Designing a minibinder against a bacterial metal-dependent hydrolase

The binder covers a strand near the N-terminus of a bacterial metal-dependent hydrolase, together with the loops beside it. All structures and binding effects described here are computed, not measured.

Target sequence: MTINKLIKIQHNKRTYNIDLNEVIDLSIPYNFNGKQPNFYNVKKGTLRPLKTDNIDWDVSMGASCNVSEISMNIHCSGTHTESVGHLLKKSGDIGLLLTKPIMAANLITIDTINFCECSDKYHCDVNDYESVISVENFLLKYNKYCDNKTDVLIVRTKPNHENKIFTNYTKSPAPFFTNDTISMIYELKIKHLIVDIPSIDRSSDNGILGNHRMFWGNGFSPHTKINPKSKKTITELAYIPNSVKDGFYFVNIQIPHFVSDAAPSRPLLFKSFEV

Starting binder, 94 residues: GLDLTRSERRAIADFAPLVAPFFRDDSGAGDDVSIRQLEFESGGRTIFVNPLPRDRSDPNDFDLIIRIEPRDSDSDSDSDADVEVERQRVSVRN

The two are predicted to dock like this:
């Protein structure tokens, strides 16, 4: 018999109930050997049976059990969470940053526009018709849906086709944030940013990673001092189905404990009801 | 002690590690989240579990207050259902 659990949680002096059995998974399934999203045209993630002298460890080939080996790119081919170690000589340990199992989150959905249609800035050249998340479009949705401040902000971009779960962004460039938008996110004191795009920066930005540097270090320059003790995270290549409405939620960002700057992740969203 | 089934004991035990991180002062941007209660129905009863911090400075060491109430407490005939209560001492290891 499945026990239906209801957790009462307080956030900013307001009380909510959540049902742990009603979960929305924001991860893209990592389809080894199959269709995968791709950023920077990296080698596809693969899975194969372990081979010993006499045995391929694959039940379909007669082994007593399956034993798999995988090869994967953490950053470019699936839902992943990254730490400040992404920018540092010492990569750190992402497993130490997600110490709370439940965090408050706001979800907003933002229409992208062509770069030429806004007055926003970016730290390298951007072509007129590249798609961006402008500060104006961000604030329109943030002000409408996010009156209750949260450490976690989840951004879904429009258009939101299901093919995001396997798009090759080398061939079909993704939208990215303008500098103005990331500056606003920094000022709003967001600690955990979850996005449905492969990177918050443009795929080519002269290697600056200016939006990443702004998020972790309050500046767009390669010379920006980055706090190696920052507990902020960025989750990229999430997928938020169209049935999930904008508003307030609780979230758990599950990761394996890889001693690395980043790990594949499974953000789990919980619906909530204020009491 | 309370007469809890194996699955009920498991649900209560799984709640403890969920709570322990919220006794630590590691929150950042003023986002105060605290877990106040687990509630579930089992065997025609409603079980409530409330964490209670101890006097010690160890956030991994706390009590769970377990209360059991009959689920049909809102019947028209209004009955005073006895509430069963137990305190369990918990130590969550990292």
């Amino acid at each position: 018999m499945t026990i239906n659990k209801l957790i009462k949680i307080q956030h900013n002096k307001r009380t909510y109930n959540i049902d742990l059995n009603e979960v929305i998974d924001l991860s893209i399934p990592y389809n080894f050997n199959g269709k995968q999203p791709n950023f920077y045209n990296v080698k596809k993630g693969t899975l194969r049976p372990l081979k010993t002298d006499n045995i391929d460890w694959d039940v379909s080939m007669g082994a007593s059990c399956n034993v798999s080996e995988i090869s994967m790119n953490i950053h470019c081919s699936g839902t992943h969470t990254e730490s400040v170690g992404h920018l540092l000589k010492k990569s750190g340990d992402i497993g130490l940053l997600l110490t709370k199992p439940i965090m408050a989150a706001n979800l907003i959905t933002i229409d992208t526009i062509n770069f030429c249609e806004c007055s926003d800035k970016y730290h390298c050249d951007v072509n007129d018709y590249e798609s961006v998340i402008s500060v104006e479009n961000f604030l329109l949705k943030y002000n409408k849906y996010c009156d209750n401040k949260t450490d976690v902000l989840i951004v879904r971009t429009k258009p939101n086709h299901e093919n995001k779960i396997f798009t090759n962004y080398t061939k079909s460039p993704a939208p990215f944030f303008t500098n103005d938008t990331i500056s606003m996110i920094y000022e709003l004191k967001i600690k955990h940013l979850i996005v449905d795009i492969p990177s918050i920066d443009r795929s080519s930005d002269n290697g600056i990673l200016g939006n990443h540097r702004m998020f972790w270090g309050n500046g767009f320059s390669p010379h920006t001092k980055i706090n190696p003790k920052s507990k902020k995270t960025i989750t990229e290549l999430a997928y938020i189905p169209n049935s999930v409405k904008d508003g307030f939620y609780f979230v758990n960002i599950q990761i394996p404990h890889f001693v690395s700057d980043a790990a594949p992740s499974r953000p789990l969203l919980f619906k909530s009801f204020e009491v | 002690g309370l007469d809890l089934t194996r699955s009920e004991r498991r649900a209560i035990a799984d709640f403890a590690p969920l709570v322990a991180p919220f006794f630590r002062d590691d929150s950042g941007a003023g986002d105060d989240v605290s877990i106040r209660q687990l509630e579930f129905e089992s065997g025609g009863r409603t079980i409530f579990v409330n964490p209670l911090p101890r006097d010690r400075s160890d956030p991994n060491d706390f009590d769970l207050i377990i209360r059991i109430e009959p689920r049909d407490s809102d019947s028209d005939s209004d009955s005073d259902a006895d509430v069963e209560v137990e305190r369990q001492r918990v130590s969550v290891r990292n």

At the outset, the binder's first strand pairs with the target's strand through backbone hydrogen bonds to target Leu6, Lys8 and Gln10. The binder's first helix rests on the target loop formed by Lys100, Pro101 and Ile102, and the loop linking that helix to the strand reaches target His11, Asn12 and Asp151. Each candidate is made from the best design so far, the incumbent, and compared with it.

1. The first candidate has glutamine in place of Ala11, tyrosine in place of Phe22 and leucine in place of Arg36. In the helix, Ala11 grazes target Ile3 and Lys5, and Phe22 lies against target Lys100, Pro101 and Ile102; in the strand, Arg36 covers target Lys8 and Gln10 and hydrogen-bonds to the latter. After these replacements, the binder is predicted to hold the target more tightly, and all three carry forward. Tyr22 hydrogen-bonds to the backbone of target Ile102, Leu36 keeps the packing without putting a positive charge beside target Lys8, and binder Ile35 now meets target Ile7 and Ile9. Gln11 only brushes the target, so the other two are likelier contributors, though neither is isolated.

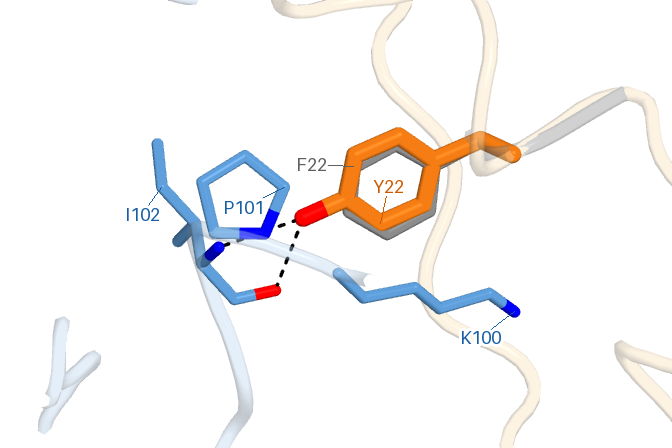
Tyrosine in place of Phe22 beside target Lys100, Pro101 and Ile102, with the old side chain gray, the new one orange and target residues blue. Dashes in these pictures mark polar contacts in a single prediction; the text counts only contacts that most of the models share.

2. Next comes aspartate in place of Ala29, a loop residue with no lasting target contact. In terms of predicted binding, this is neither a gain nor a loss, and the incumbent stays. Asp29 hydrogen-bonds to target Lys191 through its backbone, an interaction that needs no particular side chain.

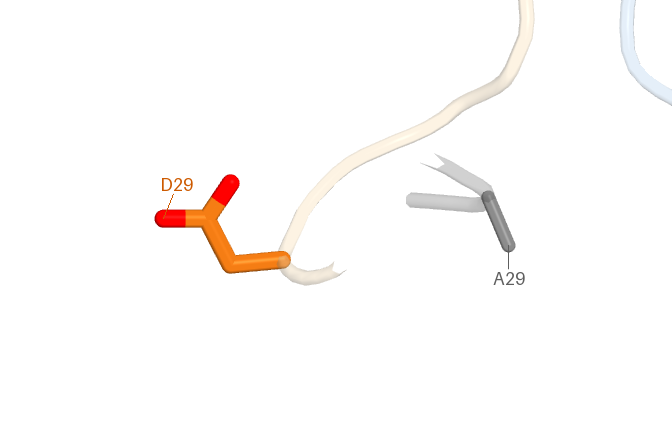
Aspartate in place of Ala29, with the old binder laid onto the new pose and no target residue near enough to draw.

3. This candidate has glutamine in place of Pro21 and tyrosine in place of both Asp31 and Leu36. Pro21 sits against target Thr99, Lys100 and Pro101, Asp31 forms a salt bridge with target Lys100 while lying near target Asp151, and Leu36 covers target Lys8 and Gln10. The binder ends up with far worse predicted binding, and the candidate is dropped. It cannot be placed reliably on the target, so the lost salt bridge and the bulky rings are only possible causes.

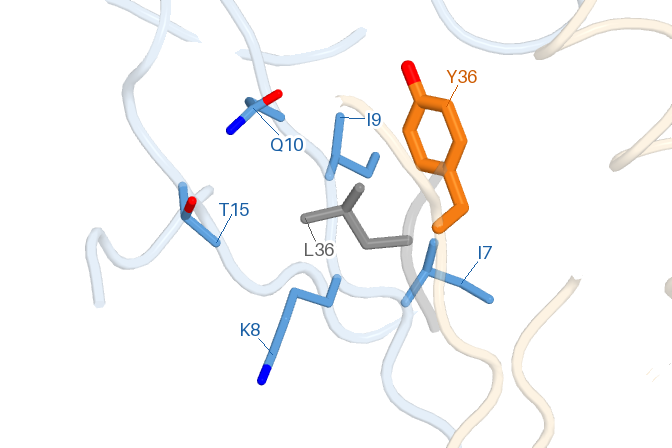
Tyrosine in place of Leu36, laid onto the earlier pose near target Lys8, Gln10 and Thr15.

4. Here aspartate goes in place of Ile65, on the binder's third strand and without steady contact with the target. With this replacement, the modelled binder grips more tightly than the incumbent and succeeds it. Asp65 makes no lasting contact either, so the interface does not explain the gain.

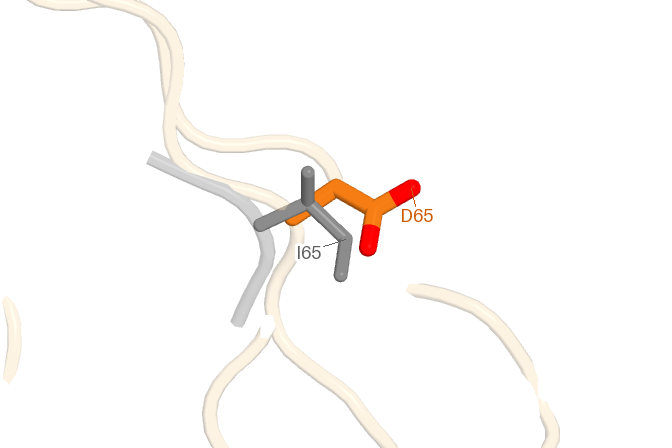
Aspartate in place of Ile65, with no target residue near enough to draw.

5. The helix and the following loop receive tryptophan in place of Leu18, aspartate in place of Pro21, methionine in place of Tyr22 and tyrosine in place of Asp25. Together the old residues cover target Thr99 through Pro101, and Tyr22 bonds to the backbone of target Ile102. For predicted binding, the set is a large step backward and is discarded. All four new side chains still touch that target loop, but methionine cannot make the tyrosine's hydrogen bond, and Tyr25 meets target Thr99 instead of Lys100. Either loss could matter, as could the bulk of Trp18.

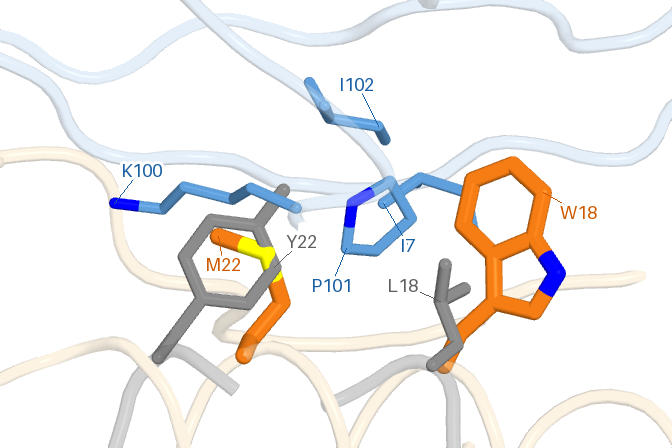
Methionine in place of Tyr22 and tryptophan in place of Leu18, with target Ile7, Lys100, Pro101 and Ile102.

6. Now we have leucine in place of Asp25, serine in place of Asp32 and valine in place of Gln37. Asp25 leans on target Lys100, while Asp32 and Gln37 pair through their backbones with target Asn12 and Lys8. This binder is expected to bind far worse and is set aside. The pose shifts: Leu25 leaves the target, and Ser32 moves to target Lys149, Thr150 and Asp151. Val37 stays paired, but binder Ser34 loses its backbone bond to target Gln10, suggesting that the new loop contacts are poor compensation for a partly unzipped strand.

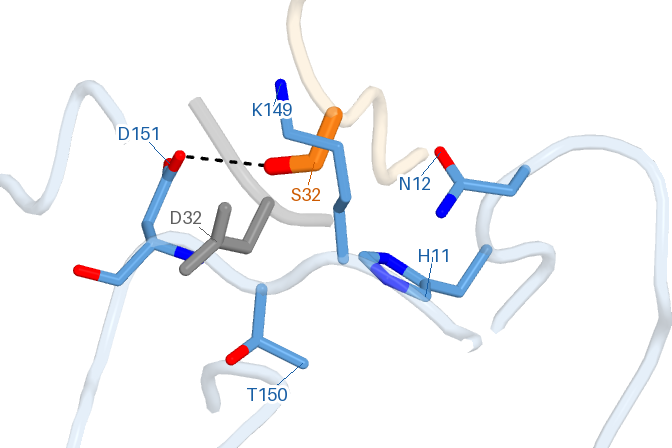
Serine in place of Asp32 among target His11, Asn12, Lys149, Thr150 and Asp151, with the old binder laid onto the new pose.

7. This candidate combines isoleucine in place of Pro21, glutamate in place of Asp32, arginine in place of Ser34 and aspartate in place of Glu39. Pro21 touches target Thr99 and Lys100; the others pair with the target backbone at Asn12, Gln10 and Leu6, respectively, and Glu39 also packs against that leucine. Afterward, the predicted hold is looser than the incumbent's, and nothing is kept. The backbone bonds survive and Ile21 meets target Lys100 and Pro101, but the shorter Asp39 no longer packs against target Leu6. That is one plausible cost among four simultaneous changes.

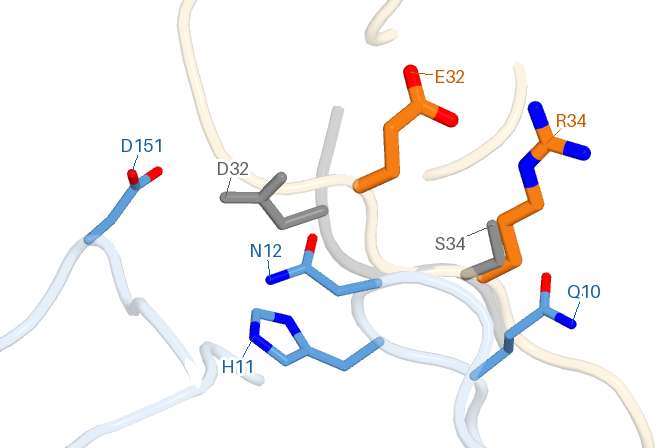
Glutamate in place of Asp32 and arginine in place of Ser34, with target Gln10, His11, Asn12 and Asp151.

8. A single replacement puts arginine in place of Glu39, the strand residue that pairs with and lies against target Leu6. Computed binding is neither better nor worse, so Glu39 stays. Arg39 preserves both interactions despite the reversed charge, which suggests that side-chain reach matters more here than charge.

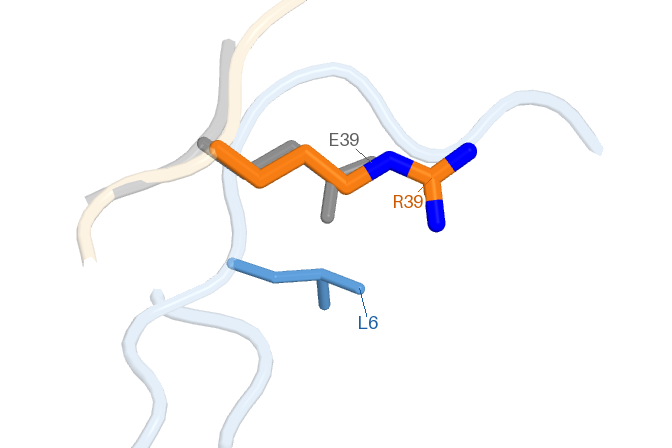
Arginine in place of Glu39 beside target Leu6.

9. Next are phenylalanine in place of Tyr22, glutamate in place of Asp25, phenylalanine in place of Ser34 and arginine in place of Leu36. Tyr22 and Asp25 engage the target loop around Lys100, while Ser34 and Leu36 pair with target Gln10 and Lys8. The candidate comes out far worse in predicted binding and is rejected. No dependable pose emerges from which to read contacts. Positions 22 and 36 return to their starting residues, perhaps undoing the earlier gain, but the other replacements may share the blame.

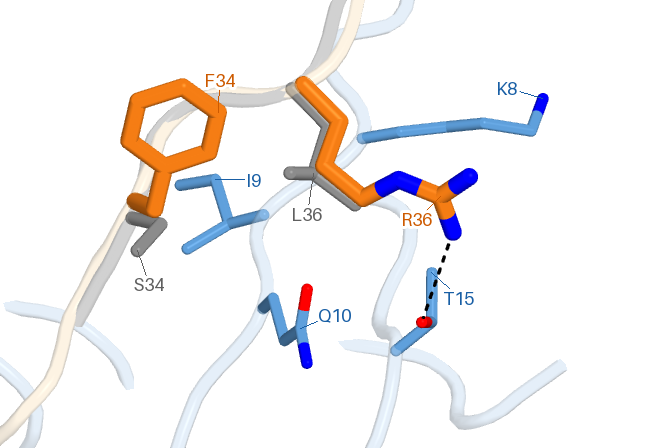
Arginine in place of Leu36 and phenylalanine in place of Ser34, with target Lys8, Ile9, Gln10 and Thr15.

10. The helix takes tyrosine in place of Leu18, which rests on target Pro101. With it, the binder is predicted to hold on more loosely, and leucine is retained. Tyr18 still meets the proline, and binder Asp26 and Leu36 gain contacts with target Lys231 and Ile9, but binder Leu38 comes away from target Lys5. A large ring may disturb how helix and strand sit together, which would also fit the candidate containing Trp18.

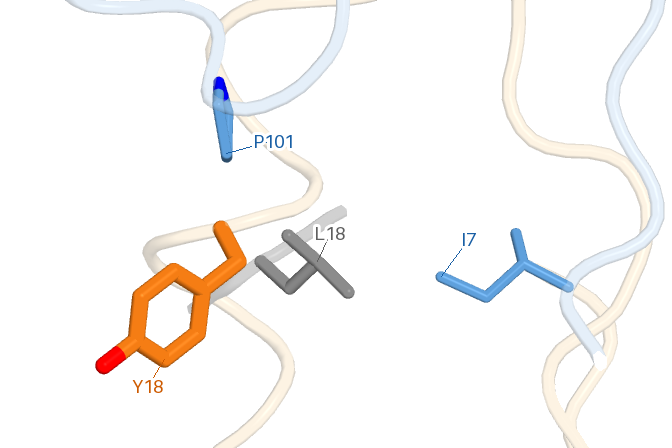
Tyrosine in place of Leu18, with target Ile7 and Pro101.

11. This candidate has lysine in place of Gly30, aspartate in place of Ser34 and serine in place of Leu36. Gly30 just brushes target Asp151, Ser34 pairs with target Gln10, and Leu36 covers target Lys8 and Gln10. In predicted binding, this is a step backward, and the incumbent remains. Lys30 finds no steady partner, Asp34 stays paired, and Ser36 trades packing for hydrogen bonds to the same target residues. Binder Asp32 also loses its backbone bond to target Asn12. The lost nonpolar cover or the rearranged loop could be responsible.

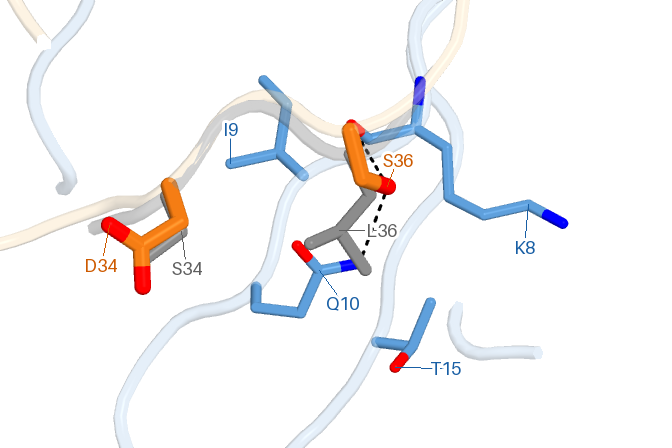
Serine in place of Leu36 and aspartate in place of Ser34, with target Lys8, Ile9, Gln10 and Thr15.

12. At the start of the strand, isoleucine goes in place of Val33, which touches target His11. The binder ends up binding better in the prediction and becomes the incumbent. Ile33 reaches target Ile9, Lys100, Met103 and Phe250, while binder Asp31 and Asp32 add contacts with target His11, Asp151 and Asn12. The extra carbon probably fills a largely hydrophobic recess while keeping the branched shape that suits a strand.

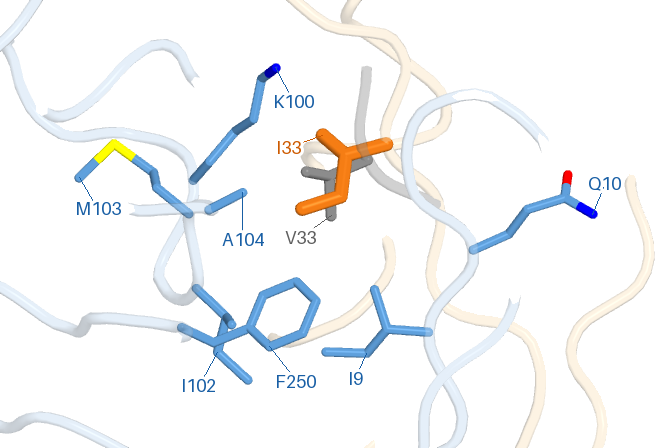
Isoleucine in place of Val33, with target Ile9, Lys100, Met103 and Phe250 among the surrounding residues.

13. Two positions along, threonine goes in place of Ile35, which lies against target Ile7 and Ile9. The modelled grip is far looser than the incumbent's, so isoleucine stays. The pose shifts, with Thr35 pairing with target Gln10 and binder Leu18 and Asp31 losing target Pro101 and His11. Threonine is also branched, but it is smaller and polar, and probably cannot anchor the strand against the two target isoleucines.

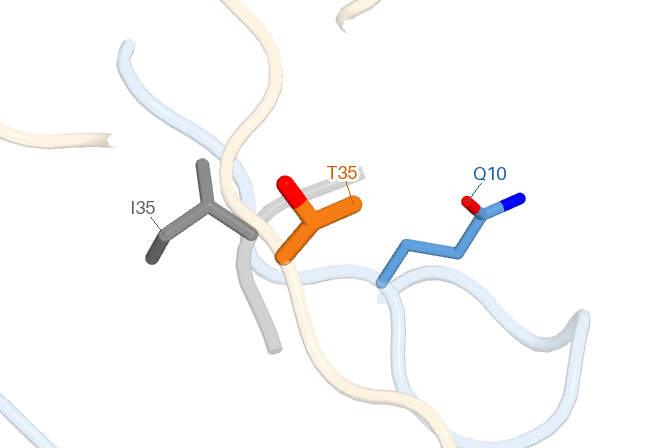
Threonine in place of Ile35 beside target Gln10, with the old binder laid onto the new pose.

14. Here proline goes in place of Gln37, whose backbone pairs with target Lys8. For computed binding, this is a large setback and is not kept. Pro37 has no steady target contact, and binder Glu39 loses both its bond to and its packing against target Leu6. Proline lacks an amide hydrogen and restricts the backbone, so it likely breaks the pairing here and further along.

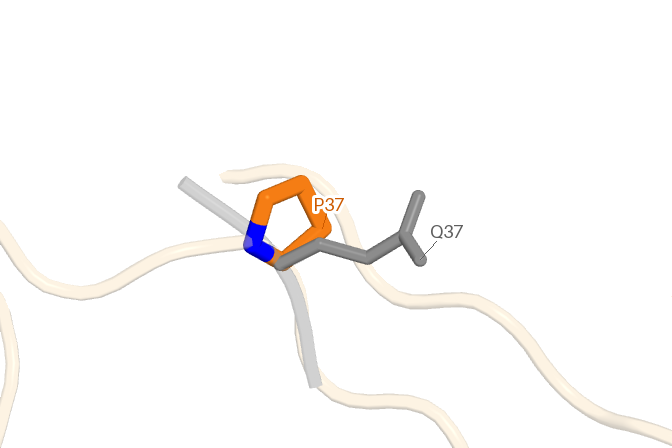
Proline in place of Gln37, with the old binder laid onto the new pose and no target residue near enough to draw.

15. The same position takes glutamate in place of Gln37, again opposite target Lys8. The binder is expected to bind about as well as before, and the incumbent stands. Glu37 keeps the backbone bond and adds a salt bridge to the lysine. Such ion pairs often yield little when water competes for both charges.

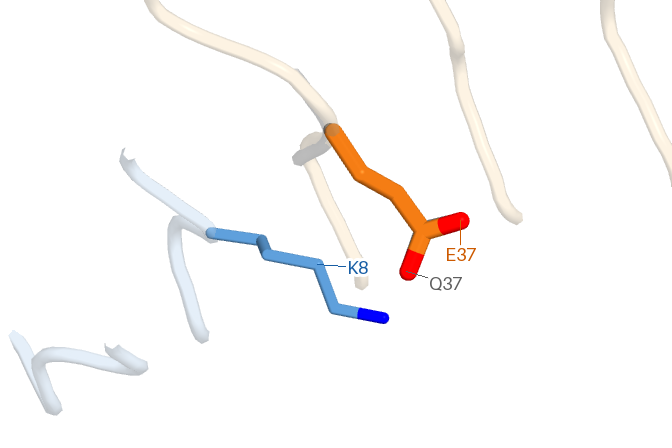
Glutamate in place of Gln37 beside target Lys8.

16. At the far end of the strand, aspartate goes in place of Glu41, which only skims target Ile3 and Asn4. The predicted hold is about as tight as the incumbent's, and Glu41 is retained. Asp41 packs against target Asn4 and pairs with its backbone, but extending the pairing at this edge apparently adds little.

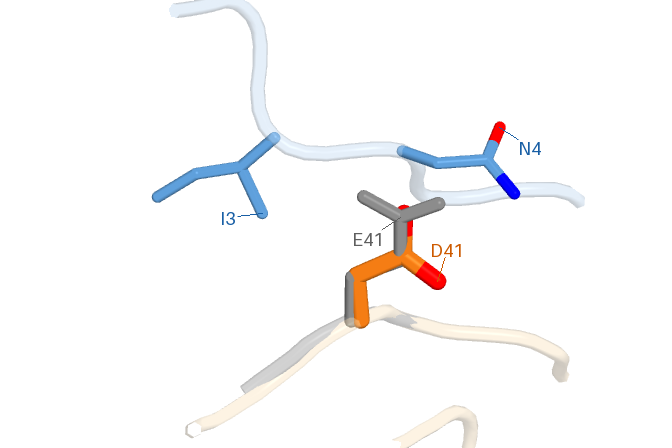
Aspartate in place of Glu41, with target Ile3 and Asn4.

17. This candidate brings isoleucine in place of Pro21, glutamate in place of Gln37, and arginine in place of both Glu39 and Glu69. Pro21 touches target Thr99 through Pro101, Gln37 and Glu39 pair with target Lys8 and Leu6, and Glu69, on the third strand, makes no lasting contact. In predicted binding, the set improves on the incumbent, and all four are kept. Ile21 rests on target Pro101, Glu37 packs and forms a salt bridge with target Lys8, Arg39 holds target Leu6, and Arg69 stays off the interface. Binder Tyr22 and Glu41 gain contacts with target Ile102 and Asn4, while Ile33 exchanges target Ile9 and Phe250 for His11. Glu37 and Arg39 were each neutral alone and Ile21 appeared in a losing set, so no single replacement can take the credit.

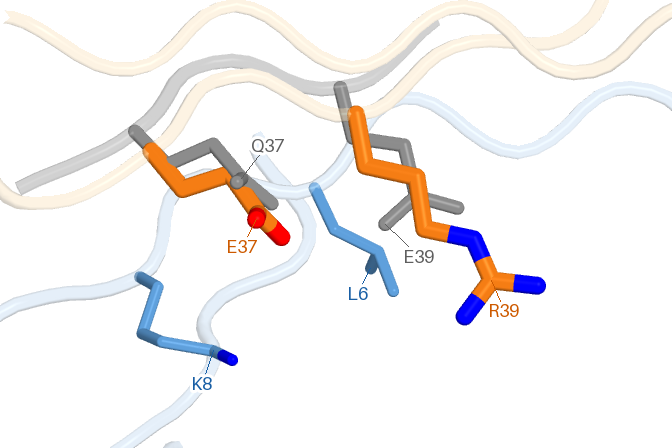
Arginine in place of Glu39 and glutamate in place of Gln37, with target Leu6 and Lys8.

That candidate is the best overall, with a confidently modelled interface and far better predicted binding than the start. It carries Gln11, Ile21, Tyr22, Ile33, Leu36, Glu37, Arg39, Asp65 and Arg69.

Final sequence: GLDLTRSERRQIADFAPLVAIYFRDDSGAGDDISILELRFESGGRTIFVNPLPRDRSDPNDFDLDIRIRPRDSDSDSDSDADVEVERQRVSVRN

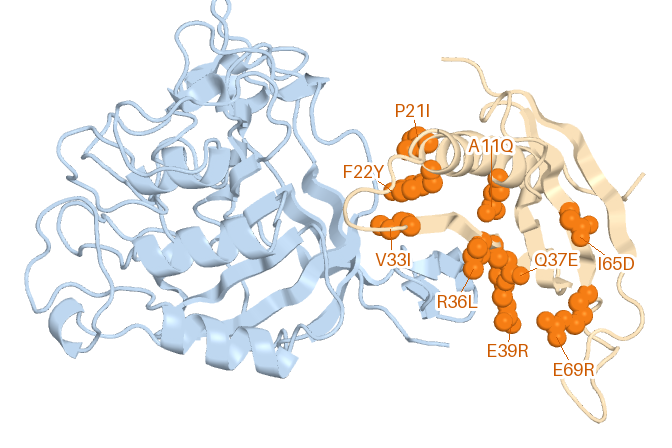
The final complex, with the target pale blue, the binder pale orange and side chains that differ from the start as orange spheres.

For this target, the predictions favor unbroken backbone pairing from binder positions 32 to 41, running along target Asn12 back to Asn4. The clearest side-chain preferences are hydrophobic: isoleucine at binder position 33, by target His11 and Met103, and isoleucine at 35, against target Ile9. With less certainty, they favor leucine at 36 over target Lys8 and Gln10, and a side chain at 39 long enough to cover target Leu6, of either charge. Glutamate at 37 suits target Lys8 but offers no predicted gain alone.

Against the target loop from Lys100 to Ile102, the favored binder has leucine at 18, proline or isoleucine at 21, and tyrosine at 22 to bond to the target backbone. Its aspartates at 25, 31 and 32 engage target Lys100, His11 and Asn12, though none was tested alone. Asp65 is also favored, for reasons the contacts do not reveal. The predictions argue against proline within the paired strand, a small polar residue at 35 and a large aromatic ring at 18, and they give little reward for an extra polar contact at the rim.